# Side-chain edits in a minibinder against a bacterial aldolase

This site on a bacterial aldolase posed a mixed chemical problem. Its helices displayed phenylalanines and small hydrophobic residues among acidic and basic side chains, so a partner had to cover greasy surface while accommodating charges of both signs. Nothing was measured at the bench: structures and outcomes alike came from prediction.

Target sequence: MTTFNDREKGFESKFALDQDQEFRAMARRNKLLGLWAAEKMGLSADSSEEYAKAVVRADFEQPGEEDVFRKIAGDFKGSGLTVSEGEIRSKMDELASMARDQVRAGE

Starting binder, 89 residues in three helices: MPYADELALLRVKVALGYAKRVMKATYKRSRHDGSYIDAVADYKEALKYYRQAKKASGEEFDENIRLANRFLMATYFALELVLDKLRRQ

In silico complex, binder last:
């Protein structure tokens, strides 16, 4: 038996759960993306971890994903890599989808 | 308090709860790991801004929620690294 207040509370619980999964997926995506970029630049395992942390911190002051994109694109250019803008954005989309699937699966 | 602000607070509260559970579960094995230490520091910042947001309104509320969410992102990222290390052991 659902009243108006019960539906509202049900929505709030589902909203909080959905937002938690989305937040976890964003963090997971940024980790996967940073590690991918570090591998492209040939960084050691320890340096890859620190690079991934830097990618997350680049997103700190601005909403959206453009700061993350600009950091990776700039770092690739500085490393002499010729990875296109399209390839970077395609990987960002791929890893966003992968991260969302992993979080939903409990991984 | 506006309903939208209540939802923003609820989202942050749920995210803080998850982070705290992971930190408690991994403490004994990870307490000296650099990523764990980072997670604790970022969590404390997020909690501070959450508590300030509960007492704020208008632009002050919006700014505190924004900062809480940013430090929560950093917390979750650091905890991802902790969990990865534990899975490899």
């Amino acid at each position: 038996m659902t009243t108006f207040n019960d539906r509202e509370k049900g929505f709030e619980s589902k909203f909080a759960l959905d937002q938690d999964q989305e937040f976890r997926a964003m963090a997971r995506r940024n980790k996967l993306l940073g590690l991918w970029a570090a591998e492209k630049m040939g960084l050691s395992a320890d340096s890859s971890e620190e690079y991934a942390k830097a990618v997350v911190r680049a997103d700190f002051e601005q909403p959206g994903e453009e700061d993350v994109f600009r950091k990776i694109a700039g770092d690739f250019k500085g490393s002499g890599l010729t990875v296109s803008e399209g390839e970077i954005r395609s990987k960002m989309d791929e890893l966003a989808s992968m991260a969302r699937d992993q979080v939903r699966a409990g991984e | 308090m506006p309903y939208a602000d209540e939802l923003a607070l609820l989202r942050v509260k749920v995210a803080l709860g998850y982070a705290k559970r992971v930190m408690k579960a991994t403490y004994k094995r990870s307490r000296h790991d650099g990523s764990y230490i980072d997670a604790v520091a970022d969590y404390k910042e997020a909690l501070k801004y959450y508590r300030q947001a509960k007492k704020a309104s208008g632009e002050e509320f919006d700014e505190n929620i924004r900062l809480a969410n940013r430090f929560l992102m950093a917390t979750y990222f650091a905890l991802e690294l902790v969990l990865d290390k534990l899975r490899r052991q």

Each design was made from, and compared with, the best one so far, called the reference. Its edits were carried forward only if it became the new reference.

1. Y3N/M73I/K85N changed binder Tyr3, which grazed target Phe11; Met73, which lay against target Phe23, Met26 and Ala27; and Lys85, which paired with target Glu49. The predicted affinity trailed that of the reference. Ile73 missed Ala27, and neither asparagine held a steady contact. The lost packing or the lost salt bridge could have been responsible.

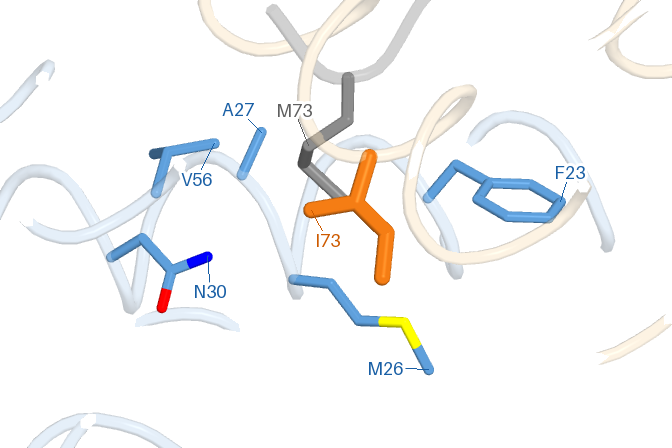
M73I beside target Phe23, Met26 and Ala27, with the old side chain gray, the new one orange and target residues blue. The close-ups each come from a single predicted structure, whose polar contacts are dashed; only those that persist from model to model count as bonds in the text.

2. R66G/L72Q/E80F replaced binder Arg66, at the fringe of target Phe60 and Glu61; Leu72, on target Phe23; and Glu80, salt-bridged to target Arg28 and Lys31. Judged against the reference, the modelled hold was far looser. No reliable pose emerged, but a helix-weakening glycine, a lost hydrophobe and a lost charge were all plausible costs.

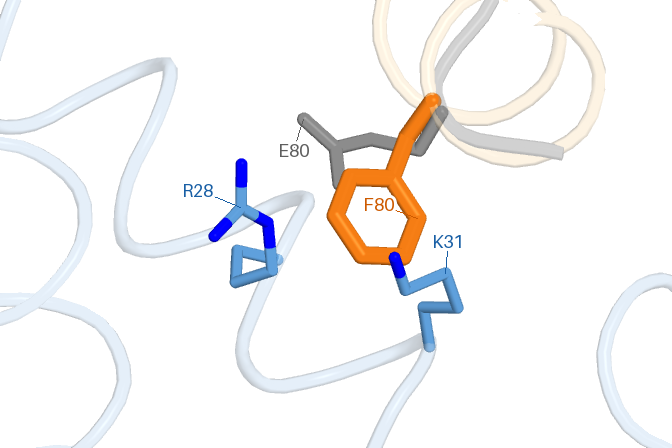
E80F laid onto the earlier design's pose, near target Arg28 and Lys31.

3. L7I/R70N altered binder Leu7, which touched target Phe15, and Arg70, which rested on target Phe60 and hydrogen-bonded to the backbone there and at Gln62. With these edits, the target was predicted to find the binder a looser partner. The pose was too uncertain to read contacts from or to blame either edit.

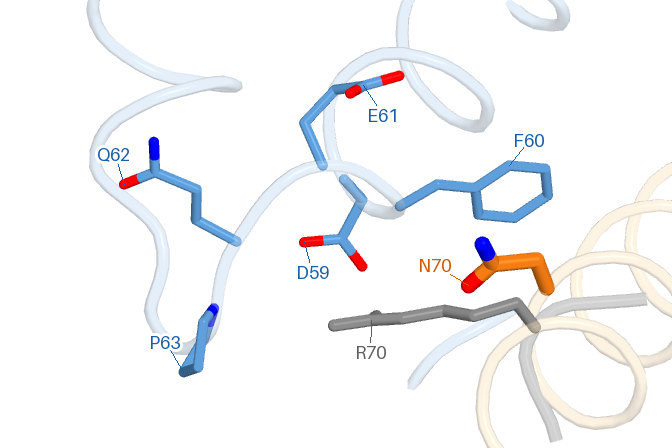
R70N with the target stretch from Asp59 to Pro63.

4. E6R reversed the charge of binder Glu6, a first-helix residue with no steady target contact. The computed affinity far exceeded that of the reference. Arg6 formed salt bridges with target Glu8 and Glu12, probably turning repulsion from this acidic patch into attraction. Nearby, binder Leu7 gained contact with Glu12, though binder Arg11 lost its hydrogen bond to target Gln19. This design became the reference.

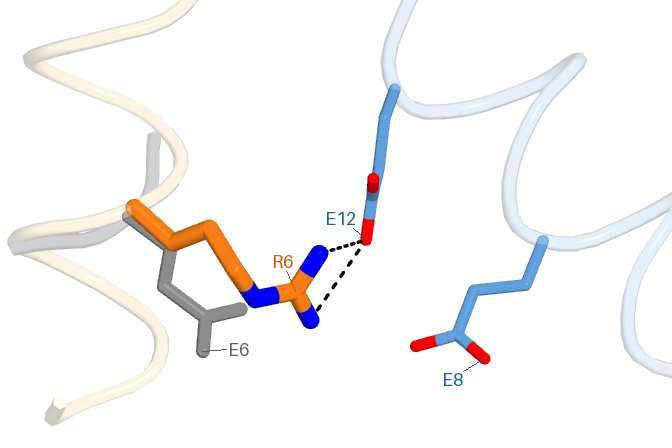
E6R with target Glu8 and Glu12.

5. L10M/R87E changed binder Leu10, seated on target Glu12 and Ala16, and Arg87, close to the like charge of target Arg28. The predicted grip was much looser than the reference's. Met10 kept the same partners, while Glu87 made no steady contact. Removing a repulsion might have been expected to help, and the contacts did not explain so large a loss.

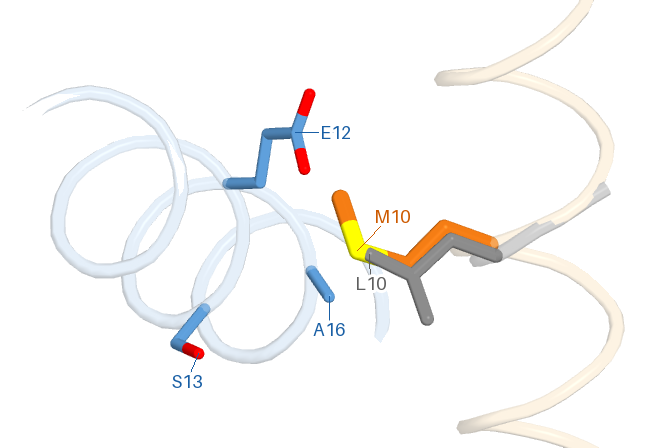
L10M with target Glu12, Ser13 and Ala16.

6. R11V/A15R/R70A replaced binder Arg11, against target Gln19 and Phe23; Ala15, just reaching target Asp20; and Arg70, on target Phe60. In the prediction, the target gained a tighter partner. Val11 settled against target Phe15, Ala16 and Gln19, while Arg15 hydrogen-bonded to the Gln19 backbone and lay along Asp20 and Phe23. Ala70 still touched Phe60, and binder Arg6 lost its bridge to target Glu12. A closer fit of the first helix was a plausible cause, though no edit was isolated. All three entered the reference.

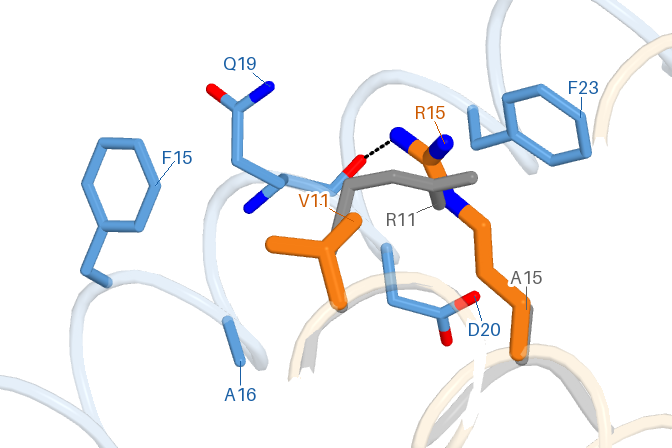
R11V/A15R with target Phe15, Ala16, Gln19, Asp20 and Phe23.

7. Y18L removed the ring of binder Tyr18, which leaned from the first helix onto target Arg24. The predicted affinity fell short of the reference's. Leu18 still reached Arg24, but binder Arg15 lost contact with target Asp20. A flat aromatic face probably suited the target arginine better than a branched aliphatic chain did.

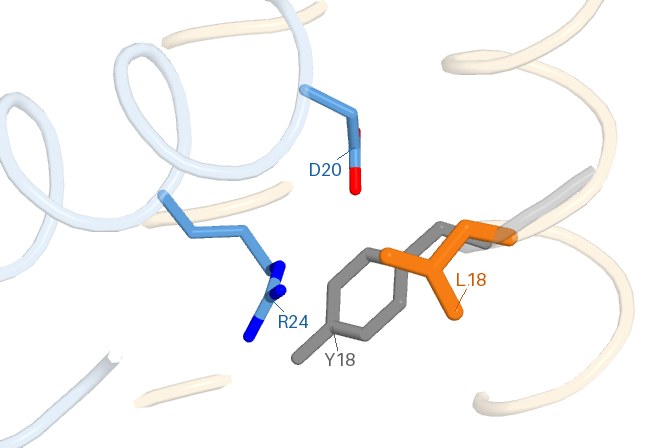
Y18L with target Asp20 and Arg24.

8. R15K/L72W changed two binder residues touching target Phe23: Leu72, and Arg15, which also engaged target Gln19 and Asp20. Against the reference, the modelled hold was far weaker. Lys15 lacked the backbone hydrogen bond, and Trp72 spread onto target Arg24. Binder Tyr18 lost Arg24, and binder Tyr76 lost its hydrogen bond and packing with Asp20. The bulky indole may have displaced its neighbours, but its effect could not be separated from the lysine's.

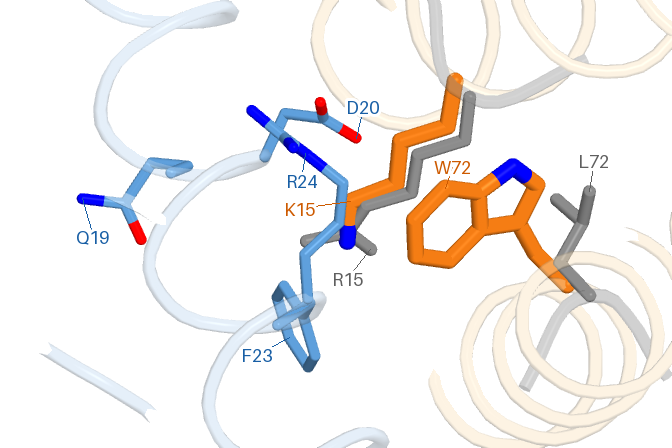
R15K/L72W with target Gln19, Asp20, Phe23 and Arg24.

9. Y3R replaced binder Tyr3, which by now lay against target Glu12 and hydrogen-bonded to it. The target was predicted to find an essentially unchanged partner. Arg3 paired with target Glu8, and binder Arg6 regained Glu12, apparently trading one set of polar contacts for another of similar worth. Tyr3 stayed.

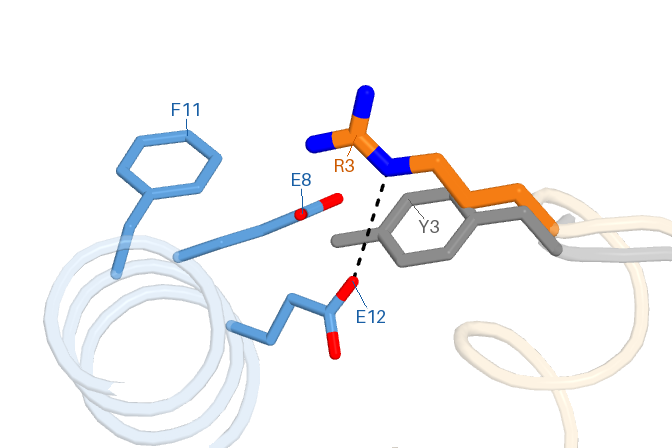
Y3R with target Glu8, Phe11 and Glu12.

10. L7R/E80S/L81Y altered binder Leu7, on target Glu12 and Phe15; Glu80, bridging target Arg28 and Lys31; and Leu81, among target Lys31, Glu49 and Lys53. The computed affinity lagged far behind the reference's. Arg7 kept only Phe15, Ser80 scarcely reached the basic pair, and Tyr81 lost Lys53. Binder Tyr3 also let go of Glu12. The missing salt bridges were a likely part of the cost.

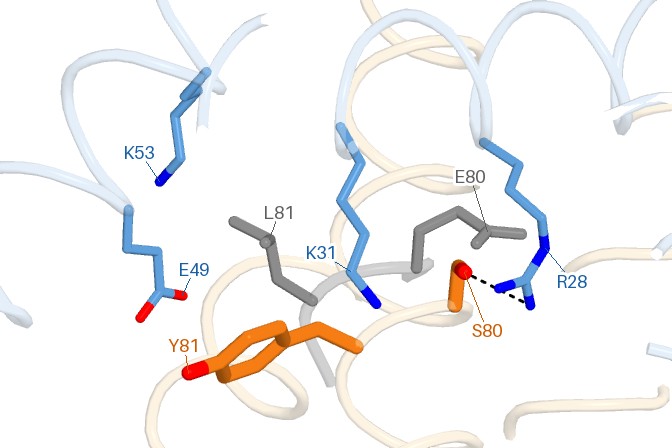
E80S/L81Y with target Arg28, Lys31, Glu49 and Lys53.

11. V14R exchanged binder Val14, which sat on target Ala16 and Asp20. The expected hold was looser than that of the reference. Arg14 touched target Ala16 and Leu17 without pairing with Asp20, and binder Tyr76 lost its packing on that aspartate. A compact side chain seemed to fit here better than a long one with an unpaired charge.

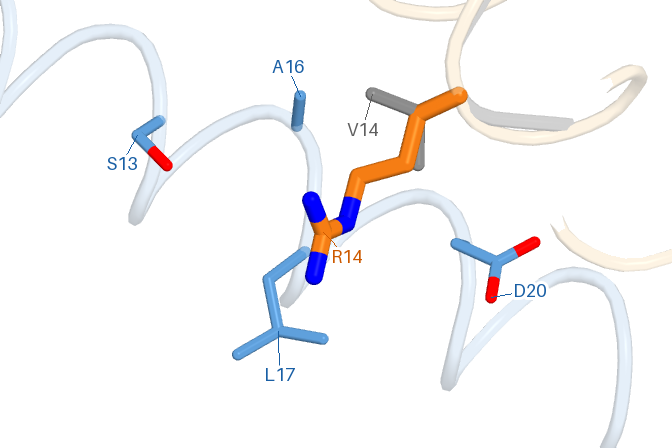
V14R with target Ser13, Ala16, Leu17 and Asp20.

12. F77V/L81F moved an aromatic ring one turn along the binder's third helix. Phe77 had touched target Lys31, Ala52, Lys53 and Val56, and Leu81 target Lys31, Glu49 and Lys53. Together, the edits gave the target a partner predicted to be tighter. Val77 fitted against target Ala27 and Val56, while Phe81 kept the leucine's contacts and added target Leu35 and Ala52. Binder Ser35 gained hydrogen bonds to Glu49 and Lys53, suggesting that the redistributed bulk let the second helix settle closer. Both edits entered the reference.

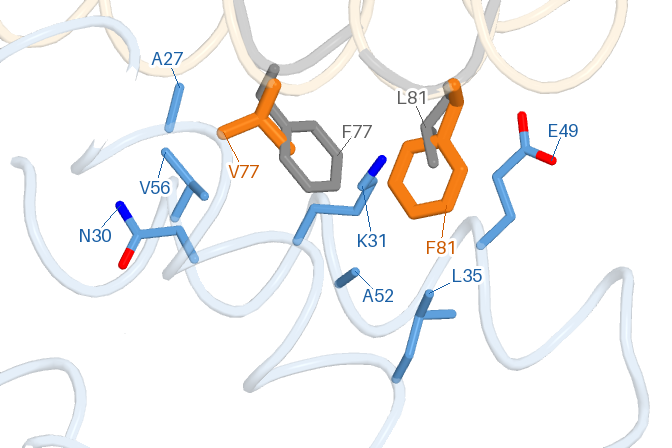
F77V/L81F with target Ala27, Lys31, Leu35, Glu49, Ala52 and Val56.

13. Y3R, on this new background, again replaced the binder tyrosine hydrogen-bonded to target Glu12. The predicted affinity roughly equalled the reference's. Arg3 bridged to target Glu8 instead, which again looked like an even exchange.

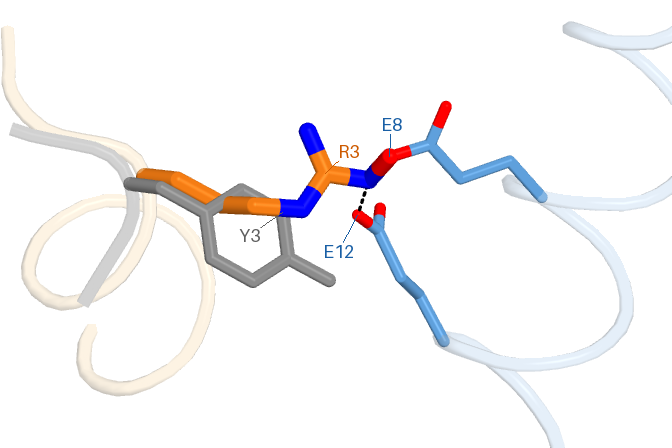
Y3R with target Glu8 and Glu12.

14. E80Y replaced binder Glu80, which paired with target Arg28 and Lys31 but also lay near target Glu107. Compared with the reference, the computed grip was far looser. Tyr80 still lay against both basic residues but made no salt bridges. This single edit argued that charge pairing mattered more here than covering surface, in line with designs 2 and 10.

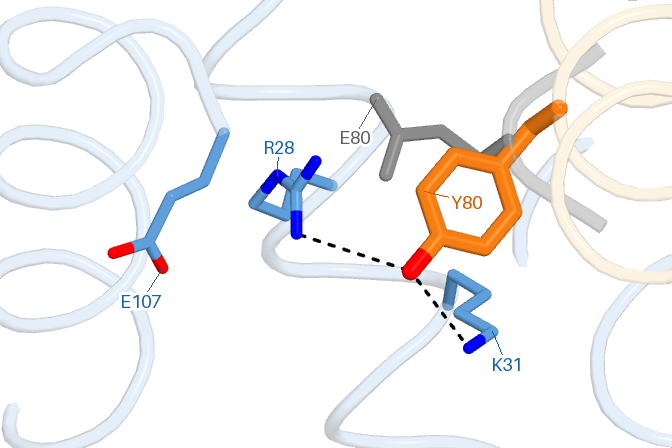
E80Y with target Arg28, Lys31 and Glu107.

15. S35Y/A74I/F81K changed binder Ser35, hydrogen-bonded to target Glu49 and Lys53; Ala74, on target Phe60; and Phe81, amid target Lys31, Leu35, Glu49, Ala52 and Lys53. The target was left with a much looser partner in the prediction. Tyr35 kept only Glu49, Ile74 shifted to target Val56, and Lys81 touched only Lys31. Binder Asp42 also lost its salt bridge to target Arg57. Putting a lysine into a hydrophobic niche flanked by lysines probably contributed.

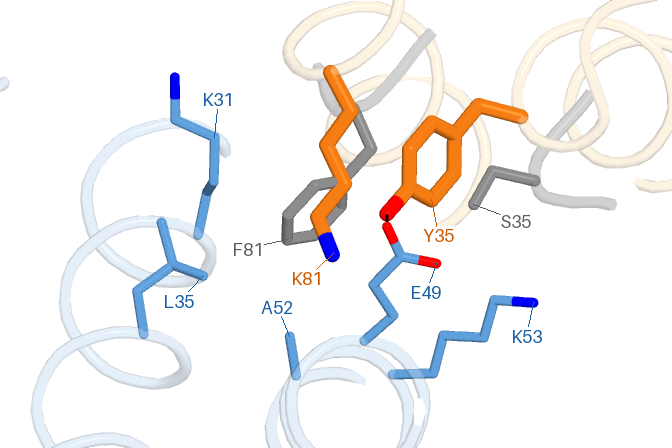
S35Y/F81K with target Lys31, Leu35, Glu49, Ala52 and Lys53.

16. F71Y/F81L added a hydroxyl to binder Phe71, on target Phe60, and restored leucine in place of Phe81, in the niche by target Leu35. The modelled affinity about matched the reference's. Tyr71 retained Phe60, and Leu81 lost only target Ala52. With binder Val77 present, leucine apparently sufficed, which cautioned against crediting design 12 to Phe81 alone.

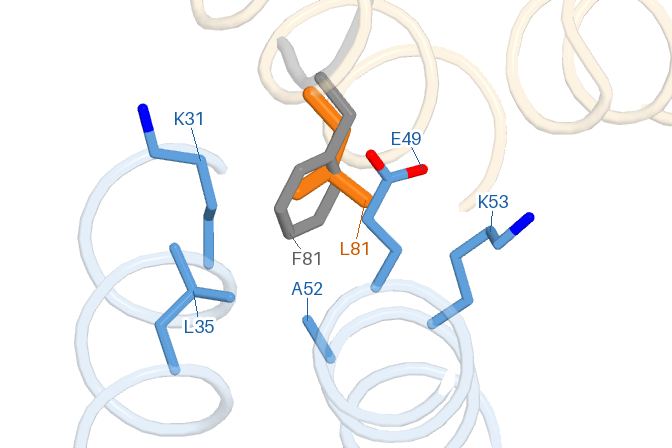
F81L with target Lys31, Leu35, Glu49, Ala52 and Lys53.

17. M1P/F71Y/F81L repeated those edits and also replaced binder Met1, which had no steady target contact. The predicted hold was neither appreciably firmer nor looser than the reference's. Tyr71 and Leu81 behaved as before, and Pro1 found no partner, so the terminus probably mattered little.

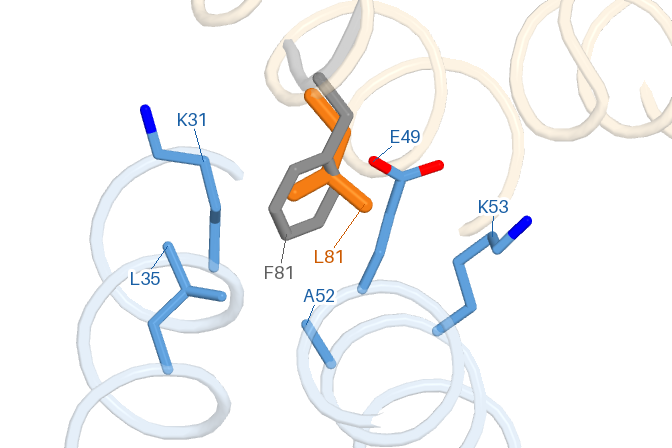
F81L among target Lys31, Leu35, Glu49, Ala52 and Lys53.

18. Y3R/A74P changed binder Tyr3, on target Glu12, and Ala74, on target Phe60. The target was expected to find much the same partner. Arg3 bridged to target Glu8 and Glu12, while Pro74 touched target Val56 and Arg57. Proline usually strains a helix, so any penalty here was presumably small or offset by the salt bridges. Neither edit was kept.

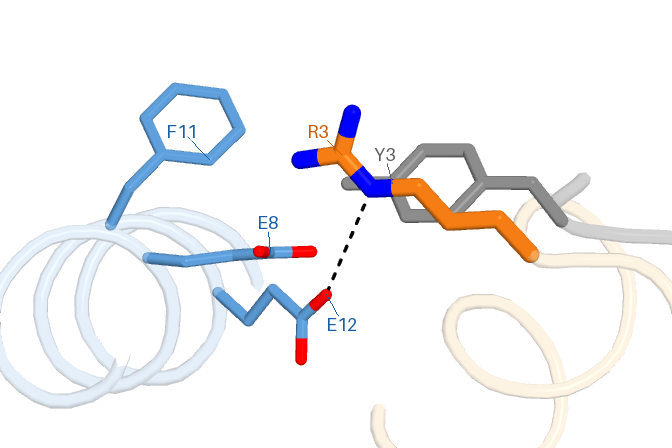
Y3R beside target Glu8, Phe11 and Glu12.

The best overall was design 12, carrying E6R/R11V/A15R/R70A/F77V/L81F. Its interface was confidently modelled, and its predicted binding was far better than the start's.

Final sequence: MPYADRLALLVVKVRLGYAKRVMKATYKRSRHDGSYIDAVADYKEALKYYRQAKKASGEEFDENIRLANAFLMATYVALEFVLDKLRRQ

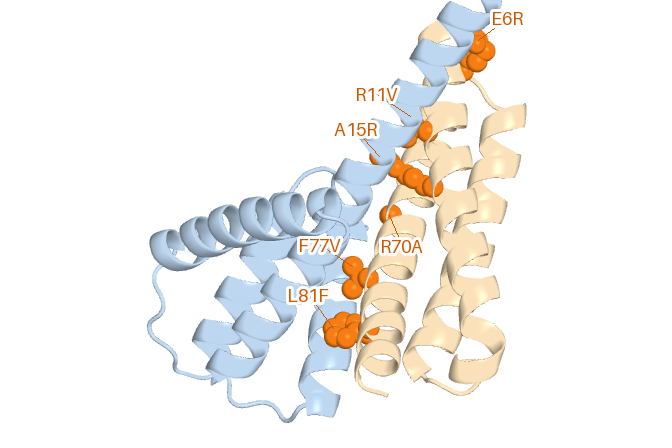
The final complex, with the target pale blue, the binder pale orange and side chains that differ from the start as orange spheres.

On the binder's first helix, the predictions favored arginine over glutamate at position 6, near target Glu8 and Glu12. This was the clearest single gain, although its salt bridges did not persist in the final model. They also favored compact Val14 over target Ala16, aromatic Tyr18 against target Arg24, and the combination of Val11 and Arg15, which arrived along with Ala70. Binder position 3 accepted tyrosine or arginine.

On the third helix, the predictions favored acidic Glu80 between target Arg28 and Lys31, and small Val77 paired with phenylalanine or leucine at position 81. Binder Leu72, Met73 and Tyr76 covered the surface around target Phe23, while binder Ser35, Asp38, Asp42 and Lys85 supplied polar partners for target Glu49, Lys53 and Arg57. The changes most clearly disfavored were losing the acid at binder position 80, arginine at 14 and leucine at 18. Tryptophan at 72 and lysine at 81 also looked worth avoiding, though each was seen only alongside other edits.